Designing a minibinder against an EfeO-type cupredoxin-like protein

A phenylalanine stands out from a loop of the target, an EfeO-type cupredoxin-like domain-containing protein, with several acidic side chains and another loop phenylalanine nearby. A 90-residue helical minibinder is modelled against this surface. All the structures and binding effects described here come from prediction, and none from measurement.

Target sequence: MIKRLLNQCMCFLLLLSFNATSKEYLIVLKDHLFYPSQIIIPVNKKVKLLIENQDSTPEEFDSFDLNREKVLYPNRKSIIYIGPLSKGHYEFFGEFSPNTARGVVIVSDEEGQHADN

Starting binder sequence: DFERRRRFLRQELRKIPRFADLLLGDEAERRRLRRLGERRLRELERIRDDAAFRRFAREVARELRGAAPVFDNLVRRFERFAADPSMSPN

The two are predicted to dock like this:
Amino acid sequence: MIKRLLNQCMCFLLLLSFNATSKEYLIVLKDHLFYPSQIIIPVNKKVKLLIENQDSTPEEFDSFDLNREKVLYPNRKSIIYIGPLSKGHYEFFGEFSPNTARGVVIVSDEEGQHADN
Amino acid sequence: DFERRRRFLRQELRKIPRFADLLLGDEAERRRLRRLGERRLRELERIRDDAAFRRFAREVARELRGAAPVFDNLVRRFERFAADPSMSPN
Repeated sequence: MIKRLLNQCMCFLLLLSFNATSKEYLIVLKDHLFYPSQIIIPVNKKVKLLIENQDSTPEEFDSFDLNREKVLYPNRKSIIYIGPLSKGHYEFFGEFSPNTARGVVIVSDEEGQHADN
Repeated sequence: DFERRRRFLRQELRKIPRFADLLLGDEAERRRLRRLGERRLRELERIRDDAAFRRFAREVARELRGAAPVFDNLVRRFERFAADPSMSPN
């Protein structure tokens, strides 16, 4: 009994450790505009987008390049995981306000890659 | 190439019932659009050539045209696809 309990605790700790590495990026949708409209993320990293729809109307985050579609319910927060991605520009938009609700995820070596010689 | 086209159209078709359920008040129109989306999703999986992809997109655009303003951008994307299936999705 004690050995099985120890094994379950170890599996649980490993799951928690795995989840602790995602960087979070905050985006606000207000007046049919995304703030910020440009987000820079590192290459080859899985990251979390936390998007708060502060409008009283629904929206849909939409991006073919990111392969993501998610309804953004009024006055609610939504989570979208993206990556790992190669270097590039990945446009996204709001389906119901596509001329104003636009943004881009820029995937780059923003901190530089360190070559360990 | 045909798998990229299929993926694009599949994503756009899934929006039809989703937007109907989210934004339309008329239950009969929601049911009609739900059935339309389901039927077209099944048909999409059988398309094997460029002319068929283009014709399919034109037919869906025609079926959606005038349904509600919320679908106007979706209609435009189906029409753009029919004109050029290699189009940028953004």

At the outset, the binder's first helix runs from the target's Phe64, past its acidic Glu60, Asp62, Glu69 and Glu95, to its Pro58 and Phe96. The binder's fourth helix and terminal loop add contacts alongside. Substitutions are always in the binder, and each mutant is compared with the parent sequence, the best design up to that point.

1. What happens when R4T, R18K and L22W are made together along the first helix? The mutant is predicted to bind far more weakly. In the parent, Arg4 lies against the target's Phe64, Arg18 forms salt bridges with its Glu60 and Glu69, and Leu22 sits among its Pro58, Val71, Tyr73 and Phe96. The mutant has no reliable placement on the target, and no single substitution can be blamed.

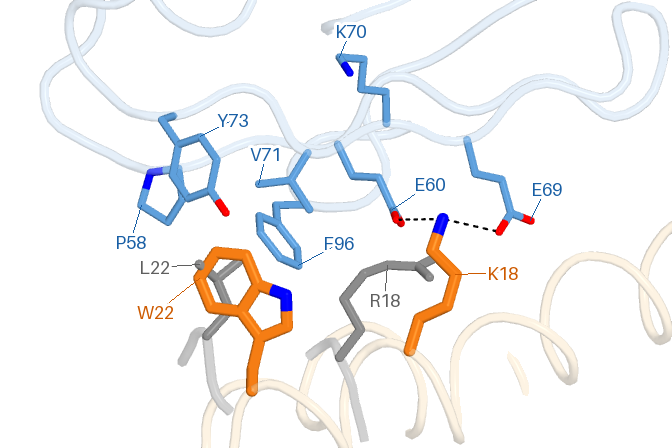
L22W and R18K near the target's Pro58, Glu60, Glu69, Val71, Tyr73 and Phe96, with old side chains gray, new ones orange and target residues blue. Only one of the repeated predictions is pictured each time, with dashes for its possible hydrogen bonds; the discussion ignores those that don't recur across predictions.

2. How does K15R, an exchange of positive side chains in the first helix, fare? It is predicted to impair binding. Lys15 pairs with the target's Asp62 and Glu95, and arginine extends that network to Glu60 and Glu69. However, the binder's Arg4 and Arg7 stop packing against the target's Phe64. The bulkier side chain may shift the helix, costing more than the added salt bridges return.

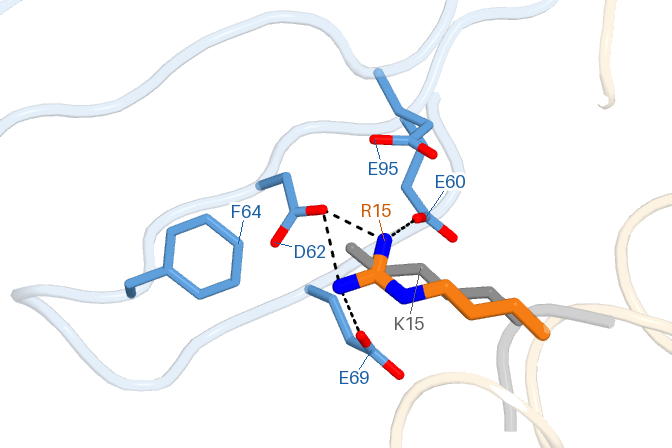
K15R with the target's Glu60, Asp62, Phe64, Glu69 and Glu95.

3. What does L23F do farther along the same helix? It is predicted to stabilize the complex greatly. Leu23 touches only the target's Phe96, whereas phenylalanine also reaches Pro58, and its broad ring probably covers this nonpolar patch better. Some packing by the binder's Arg18 and Leu22 is lost, but its Asn73 gains a hydrogen bond to the backbone of target Glu95, and its Arg77 settles against target Phe93. L23F enters the parent sequence.

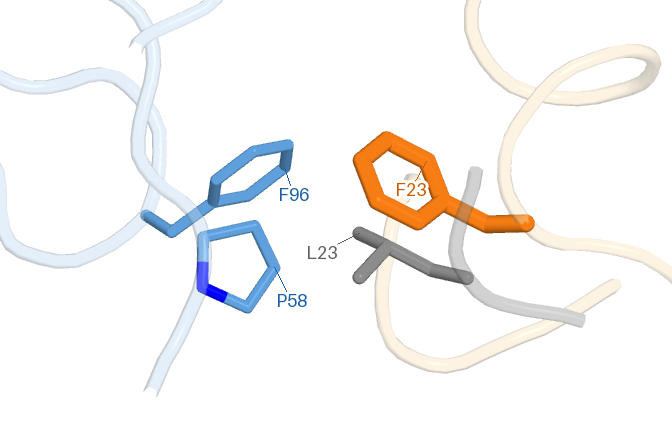
L23F with the target's Pro58 and Phe96.

4. What follows from R7D, a charge reversal early in the first helix? The mutant is far inferior by the score. Arg7 rests on the target's Phe64 and hydrogen bonds to that residue's backbone and to Asn67. Aspartate still touches Phe64 but makes neither bond. It is short and cannot donate hydrogen bonds, and its negative charge probably suits this acidic surface poorly.

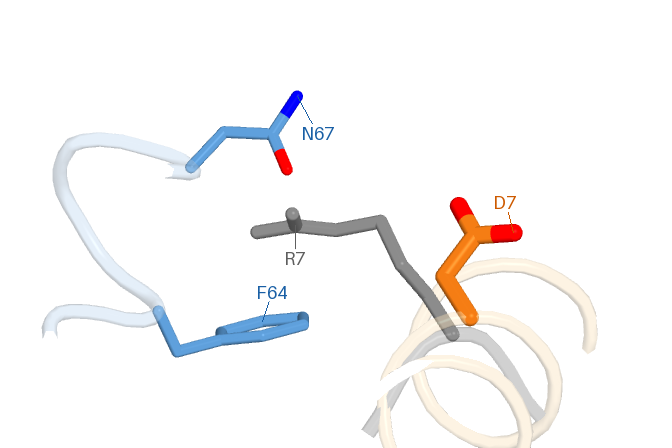
R7D with the target's Phe64 and Asn67.

5. How does the terminal loop respond to P89V? The substitution is predicted to be harmful. Valine lies against the target's Phe64, just as proline does, but binder Asn90 leaves target Glu91 and binder Arg7 loses its hydrogen bond to target Asn67. Proline's rigid backbone may help hold the neighboring contacts in place.

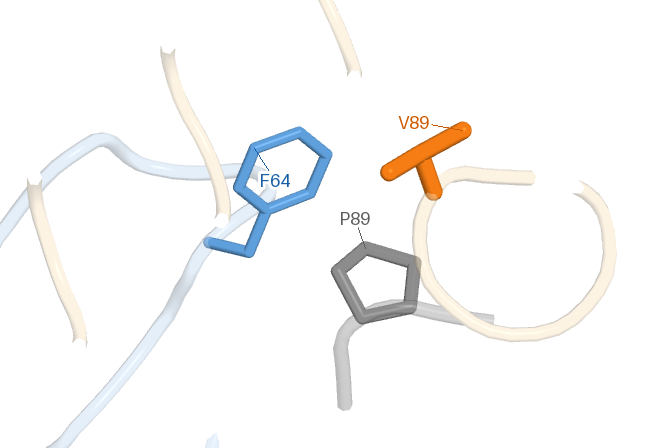
P89V beside the target's Phe64, with the old binder laid onto the new pose.

6. What is the combined effect of R7N, R77P and P89F? They are predicted to destabilize the complex severely. The parent's Arg7 and Pro89 both meet the target's Phe64, while Arg77 lies on its Phe93 and pairs with its Glu95. No trustworthy binding arrangement emerges for the mutant. Proline could disrupt the fourth helix, but its effect cannot be separated from the others.

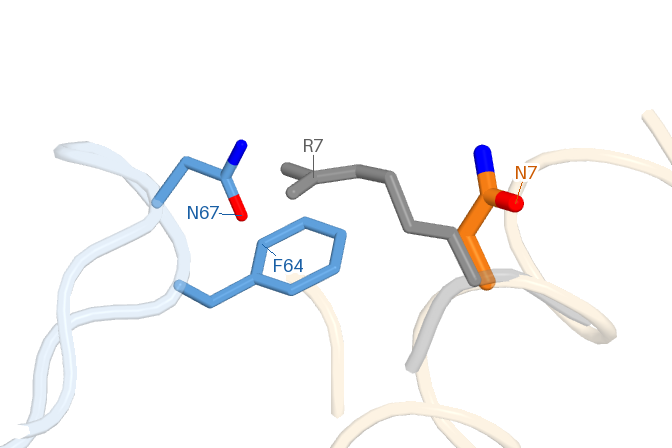
R7N near the target's Phe64 and Asn67, with the mutant laid onto the parent's pose.

7. Where do R7W, E12H and K15N, all in the first helix, take the design? It is predicted to bind much more weakly. Replacing Glu12 removes a negative charge close to the target's Asp62 and Glu69, which might seem useful. Yet the mutant also gives up Arg7 and Lys15, the latter now paired with the target's Asp62, Glu69 and Glu95. Its position on the target is uncertain, and the effect of E12H alone remains unknown.

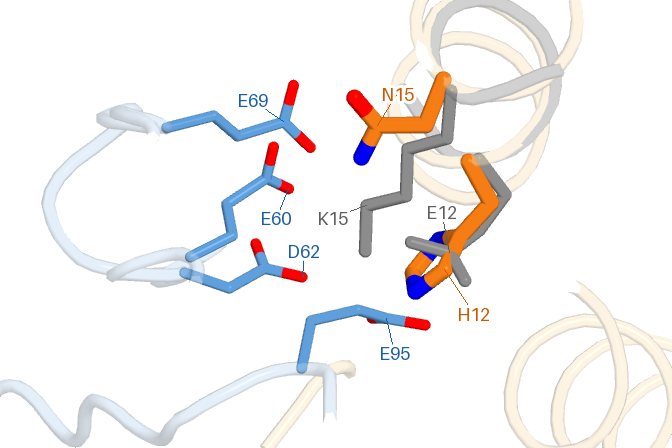
K15N and E12H near the target's Glu60, Asp62, Glu69 and Glu95, with the mutant laid onto the parent's pose.

8. What comes of N73S in the fourth helix? It is predicted to impair binding sharply. The binder's Asn73 hydrogen bonds to the backbone of target Glu95 and packs against Pro98. Serine only grazes them, and binder Arg77 also comes away from target Phe93. Although still polar, serine appears too short to do the amide's job.

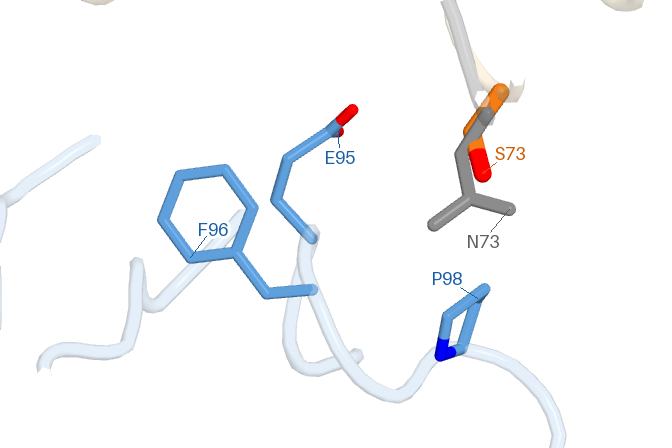
N73S with the target's Glu95, Phe96 and Pro98.

9. How does K15Y compare with the parent? By the score, it is greatly inferior. Tyrosine puts a large neutral ring where lysine pairs with the target's Asp62, Glu69 and Glu95, and the complex can no longer be modelled with confidence. Taken with K15R, this suggests that the position needs both a positive charge and a slender shape.

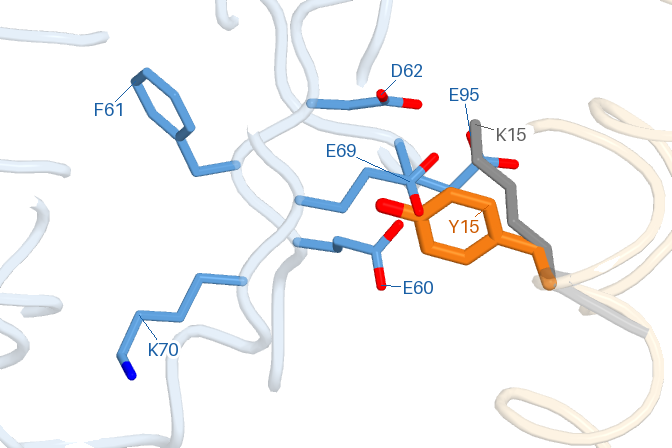
K15Y near the target's Glu60, Asp62, Glu69 and Glu95, with the mutant laid onto the parent's pose.

10. What about N73D, which keeps the side chain's shape and changes its charge? It is predicted to be very harmful, and no dependable pose is found. Aspartate lacks the donor group with which asparagine can bond to the backbone of target Glu95, and it would bring negative charge close to that glutamate. With N73S, this points to a need for both reach and hydrogen bond donation.

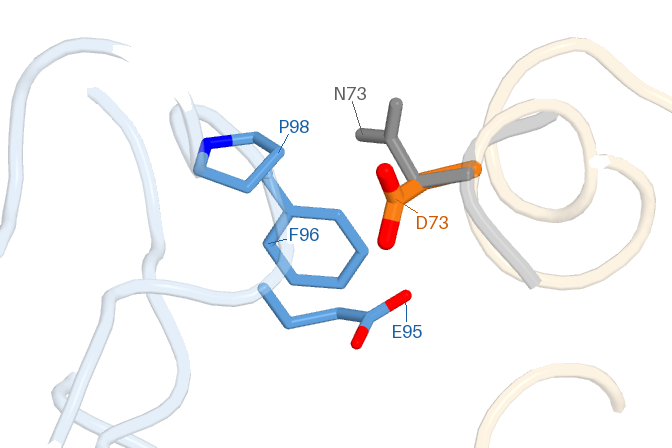
N73D near the target's Glu95, Phe96 and Pro98, with the mutant laid onto the parent's pose.

11. What difference does V70I make in the fourth helix? It is predicted to be harmless, with no clear gain. The binder's Val70 packs against the target's Phe96, while isoleucine, though larger, only brushes it. This contact may contribute little, and the parent keeps valine.

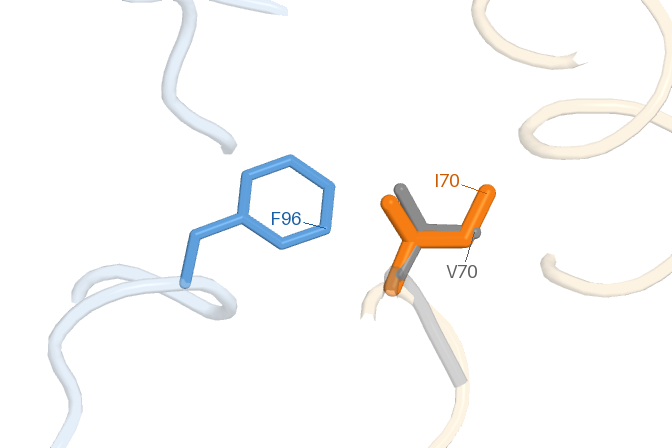
V70I with the target's Phe96.

12. What does R4G do near the start of the first helix? It is predicted to destabilize the complex markedly. Arg4 lays its long side chain against the target's Phe64, which glycine scarcely touches. The binder's Arg7 also loses its hydrogen bonds to the target's Phe64 backbone and Asn67. Lost packing and a looser helix could both contribute.

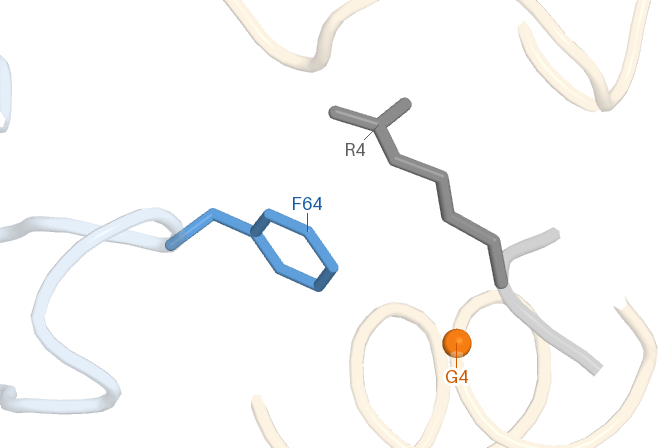
R4G with the target's Phe64.

13. And what of R4Y, with a ring at the same position? The mutant is predicted to bind far more weakly. Tyrosine keeps the packing on the target's Phe64, and binder Arg18 gains packing on target Glu69, so the contacts do not explain the drop. Both glycine and tyrosine remove a positive charge, which may matter against an acidic site.

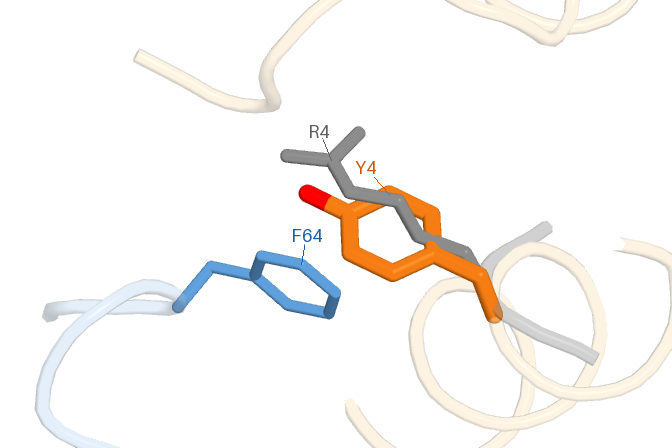
R4Y with the target's Phe64.

14. How does Q11F affect the middle of the first helix? It is predicted to improve binding. Gln11 touches the target's Phe64 and Glu69 and hydrogen bonds to the latter. Phenylalanine gives up that bond but spreads across the target's Asp62, Ser63, Phe64, Asn67, Arg68 and Glu69. The wider packing apparently outweighs this loss and that of binder Arg7's bond to target Asn67, so even a largely polar patch can suit a ring. Q11F is carried forward.

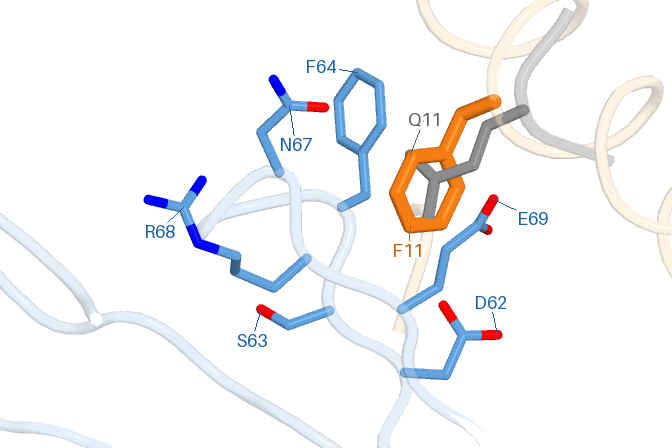
Q11F with the target's Asp62, Ser63, Phe64, Asn67, Arg68 and Glu69.

15. What results from combining R14Y, R18Y and N90K? The set is predicted to impair binding badly, and the binder adopts a different pose. Position 14 loses its light touch on the target's Asn67 and Glu69. Position 18 trades salt bridges with the target's Glu60 and Glu69 for packing on Phe96. Position 90 leaves the target's Asp65 and Glu91 for a backbone hydrogen bond with Asn67. The lost salt bridges are a plausible cause, though none of the substitutions is tested alone.

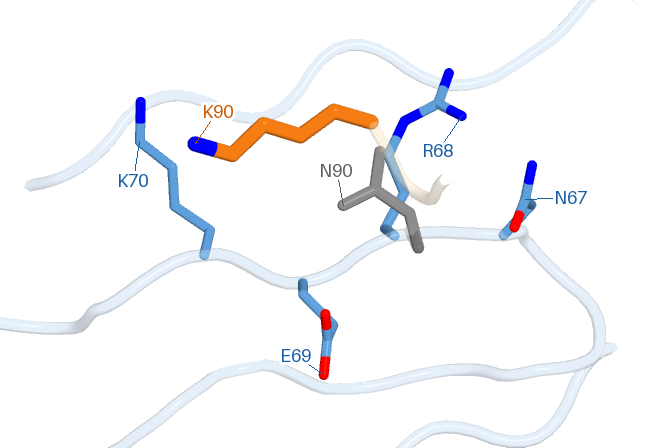
N90K near the target's Asn67, Arg68, Glu69 and Lys70, with the old binder laid onto the new pose.

16. What is the effect of G66Q in the third helix? The mutant is far inferior by the score. Neither glycine nor glutamine makes a lasting contact with the target, so the interface offers no explanation. Glycine permits backbone angles that other residues resist, and the binder's own fold may depend on that here.

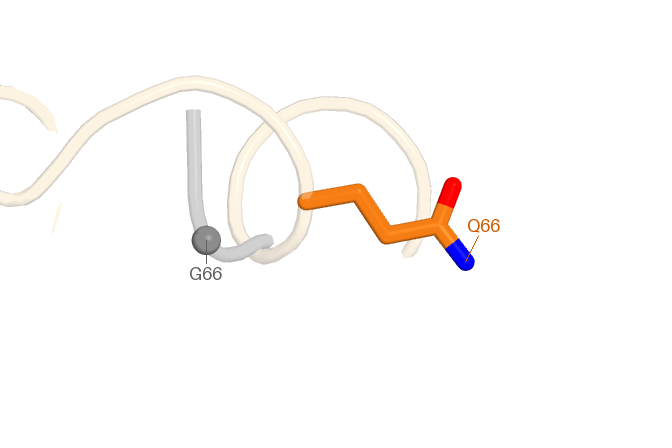
G66Q, with no target residue close enough to be drawn.

17. How do F19T, L74N and S86D perform together? They are predicted to be helpful. Phe19 packs on the target's Glu60, Glu95 and Phe96, while threonine keeps only Phe96. Binder position 74 skims target Glu95 before and after, and position 86 stays clear of the target. Binder Leu22 regains packing on the target's Val71 and Phe96, perhaps because a smaller residue at 19 lets the helix settle. No one substitution can be credited, and all three join the parent sequence.

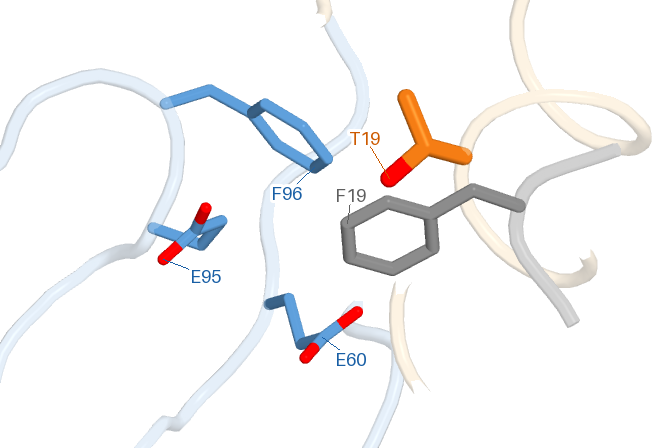
F19T with the target's Glu60, Glu95 and Phe96.

18. What happens with L22V in the first helix? Predicted binding is essentially unchanged. Leucine touches the target's Pro58, Val71, Tyr73 and Phe96, and valine keeps only Pro58 and Val71. Binder Glu12 also moves away from target Asp62, and reduced repulsion may offset the lost packing. The parent retains leucine.

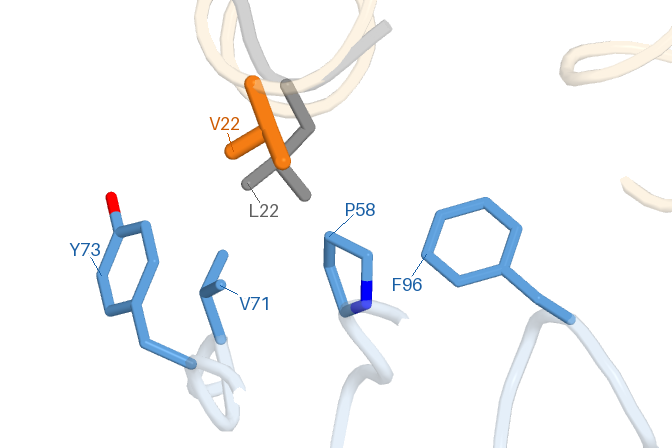
L22V with the target's Pro58, Val71, Tyr73 and Phe96.

19. How do R14Q, L22Y and P89H fare as a set? They are predicted to destabilize the complex strongly. Glutamine gives up the salt bridge that Arg14 now makes with the target's Glu69. Tyr22 keeps the target's Pro58 and Tyr73 but loses Val71 and Phe96. His89 still meets target Phe64, although binder Arg4 no longer does. A new hydrogen bond from binder Asn74 to target Glu95 evidently does not compensate, and the blame cannot be divided among the substitutions.

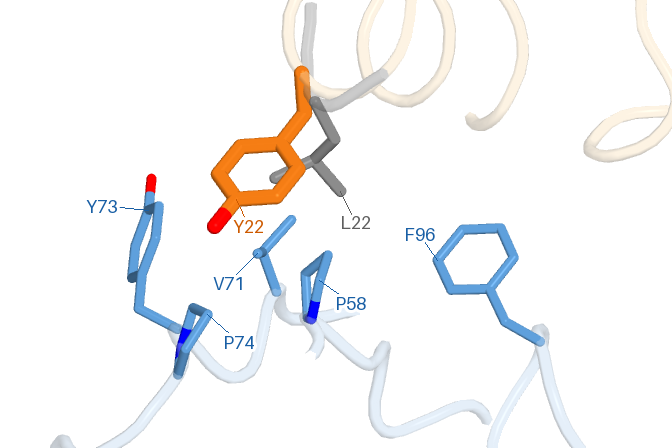
L22Y with the target's Pro58, Val71, Tyr73, Pro74 and Phe96.

The best design overall carries Q11F, F19T, L23F, L74N and S86D. It is far superior to the starting binder by the score, and its interface is modelled with confidence.

Final binder sequence: DFERRRRFLRFELRKIPRTADLFLGDEAERRRLRRLGERRLRELERIRDDAAFRRFAREVARELRGAAPVFDNNVRRFERFAADPDMSPN

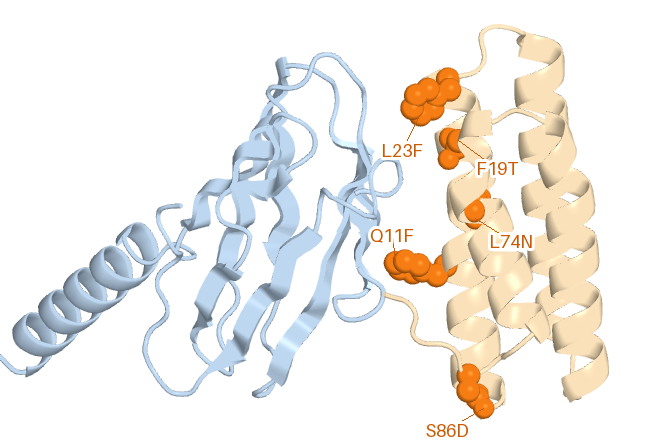
The whole final complex, with the target pale blue, the binder pale orange and the side chains that differ from the start as orange spheres.

The predictions favor a binder that covers both of the target's loop phenylalanines and offers positive charge to the acids between them. Around target Phe64, they favor arginines at binder positions 4 and 7, a phenylalanine ring at 11 and proline at 89. At the target's Pro58 and Phe96, they favor phenylalanine at binder position 23, beside leucine or valine at 22. Threonine at 19 is favored only as part of a group of substitutions.

For the acidic middle of the site, the preferred residue at binder position 15 is lysine. The binder's Arg14, Arg18 and Arg77 also form salt bridges there, though none is tested alone. Binder position 73 appears to need asparagine, whose amide reaches the backbone of target Glu95.

The predictions argue against aspartate at binder positions 7 and 73, serine at 73, arginine or tyrosine at 15, and glycine or tyrosine at 4. They also favor leaving the binder's Gly66 and Pro89 in place, probably because these residues shape the backbone that presents the other side chains to the target.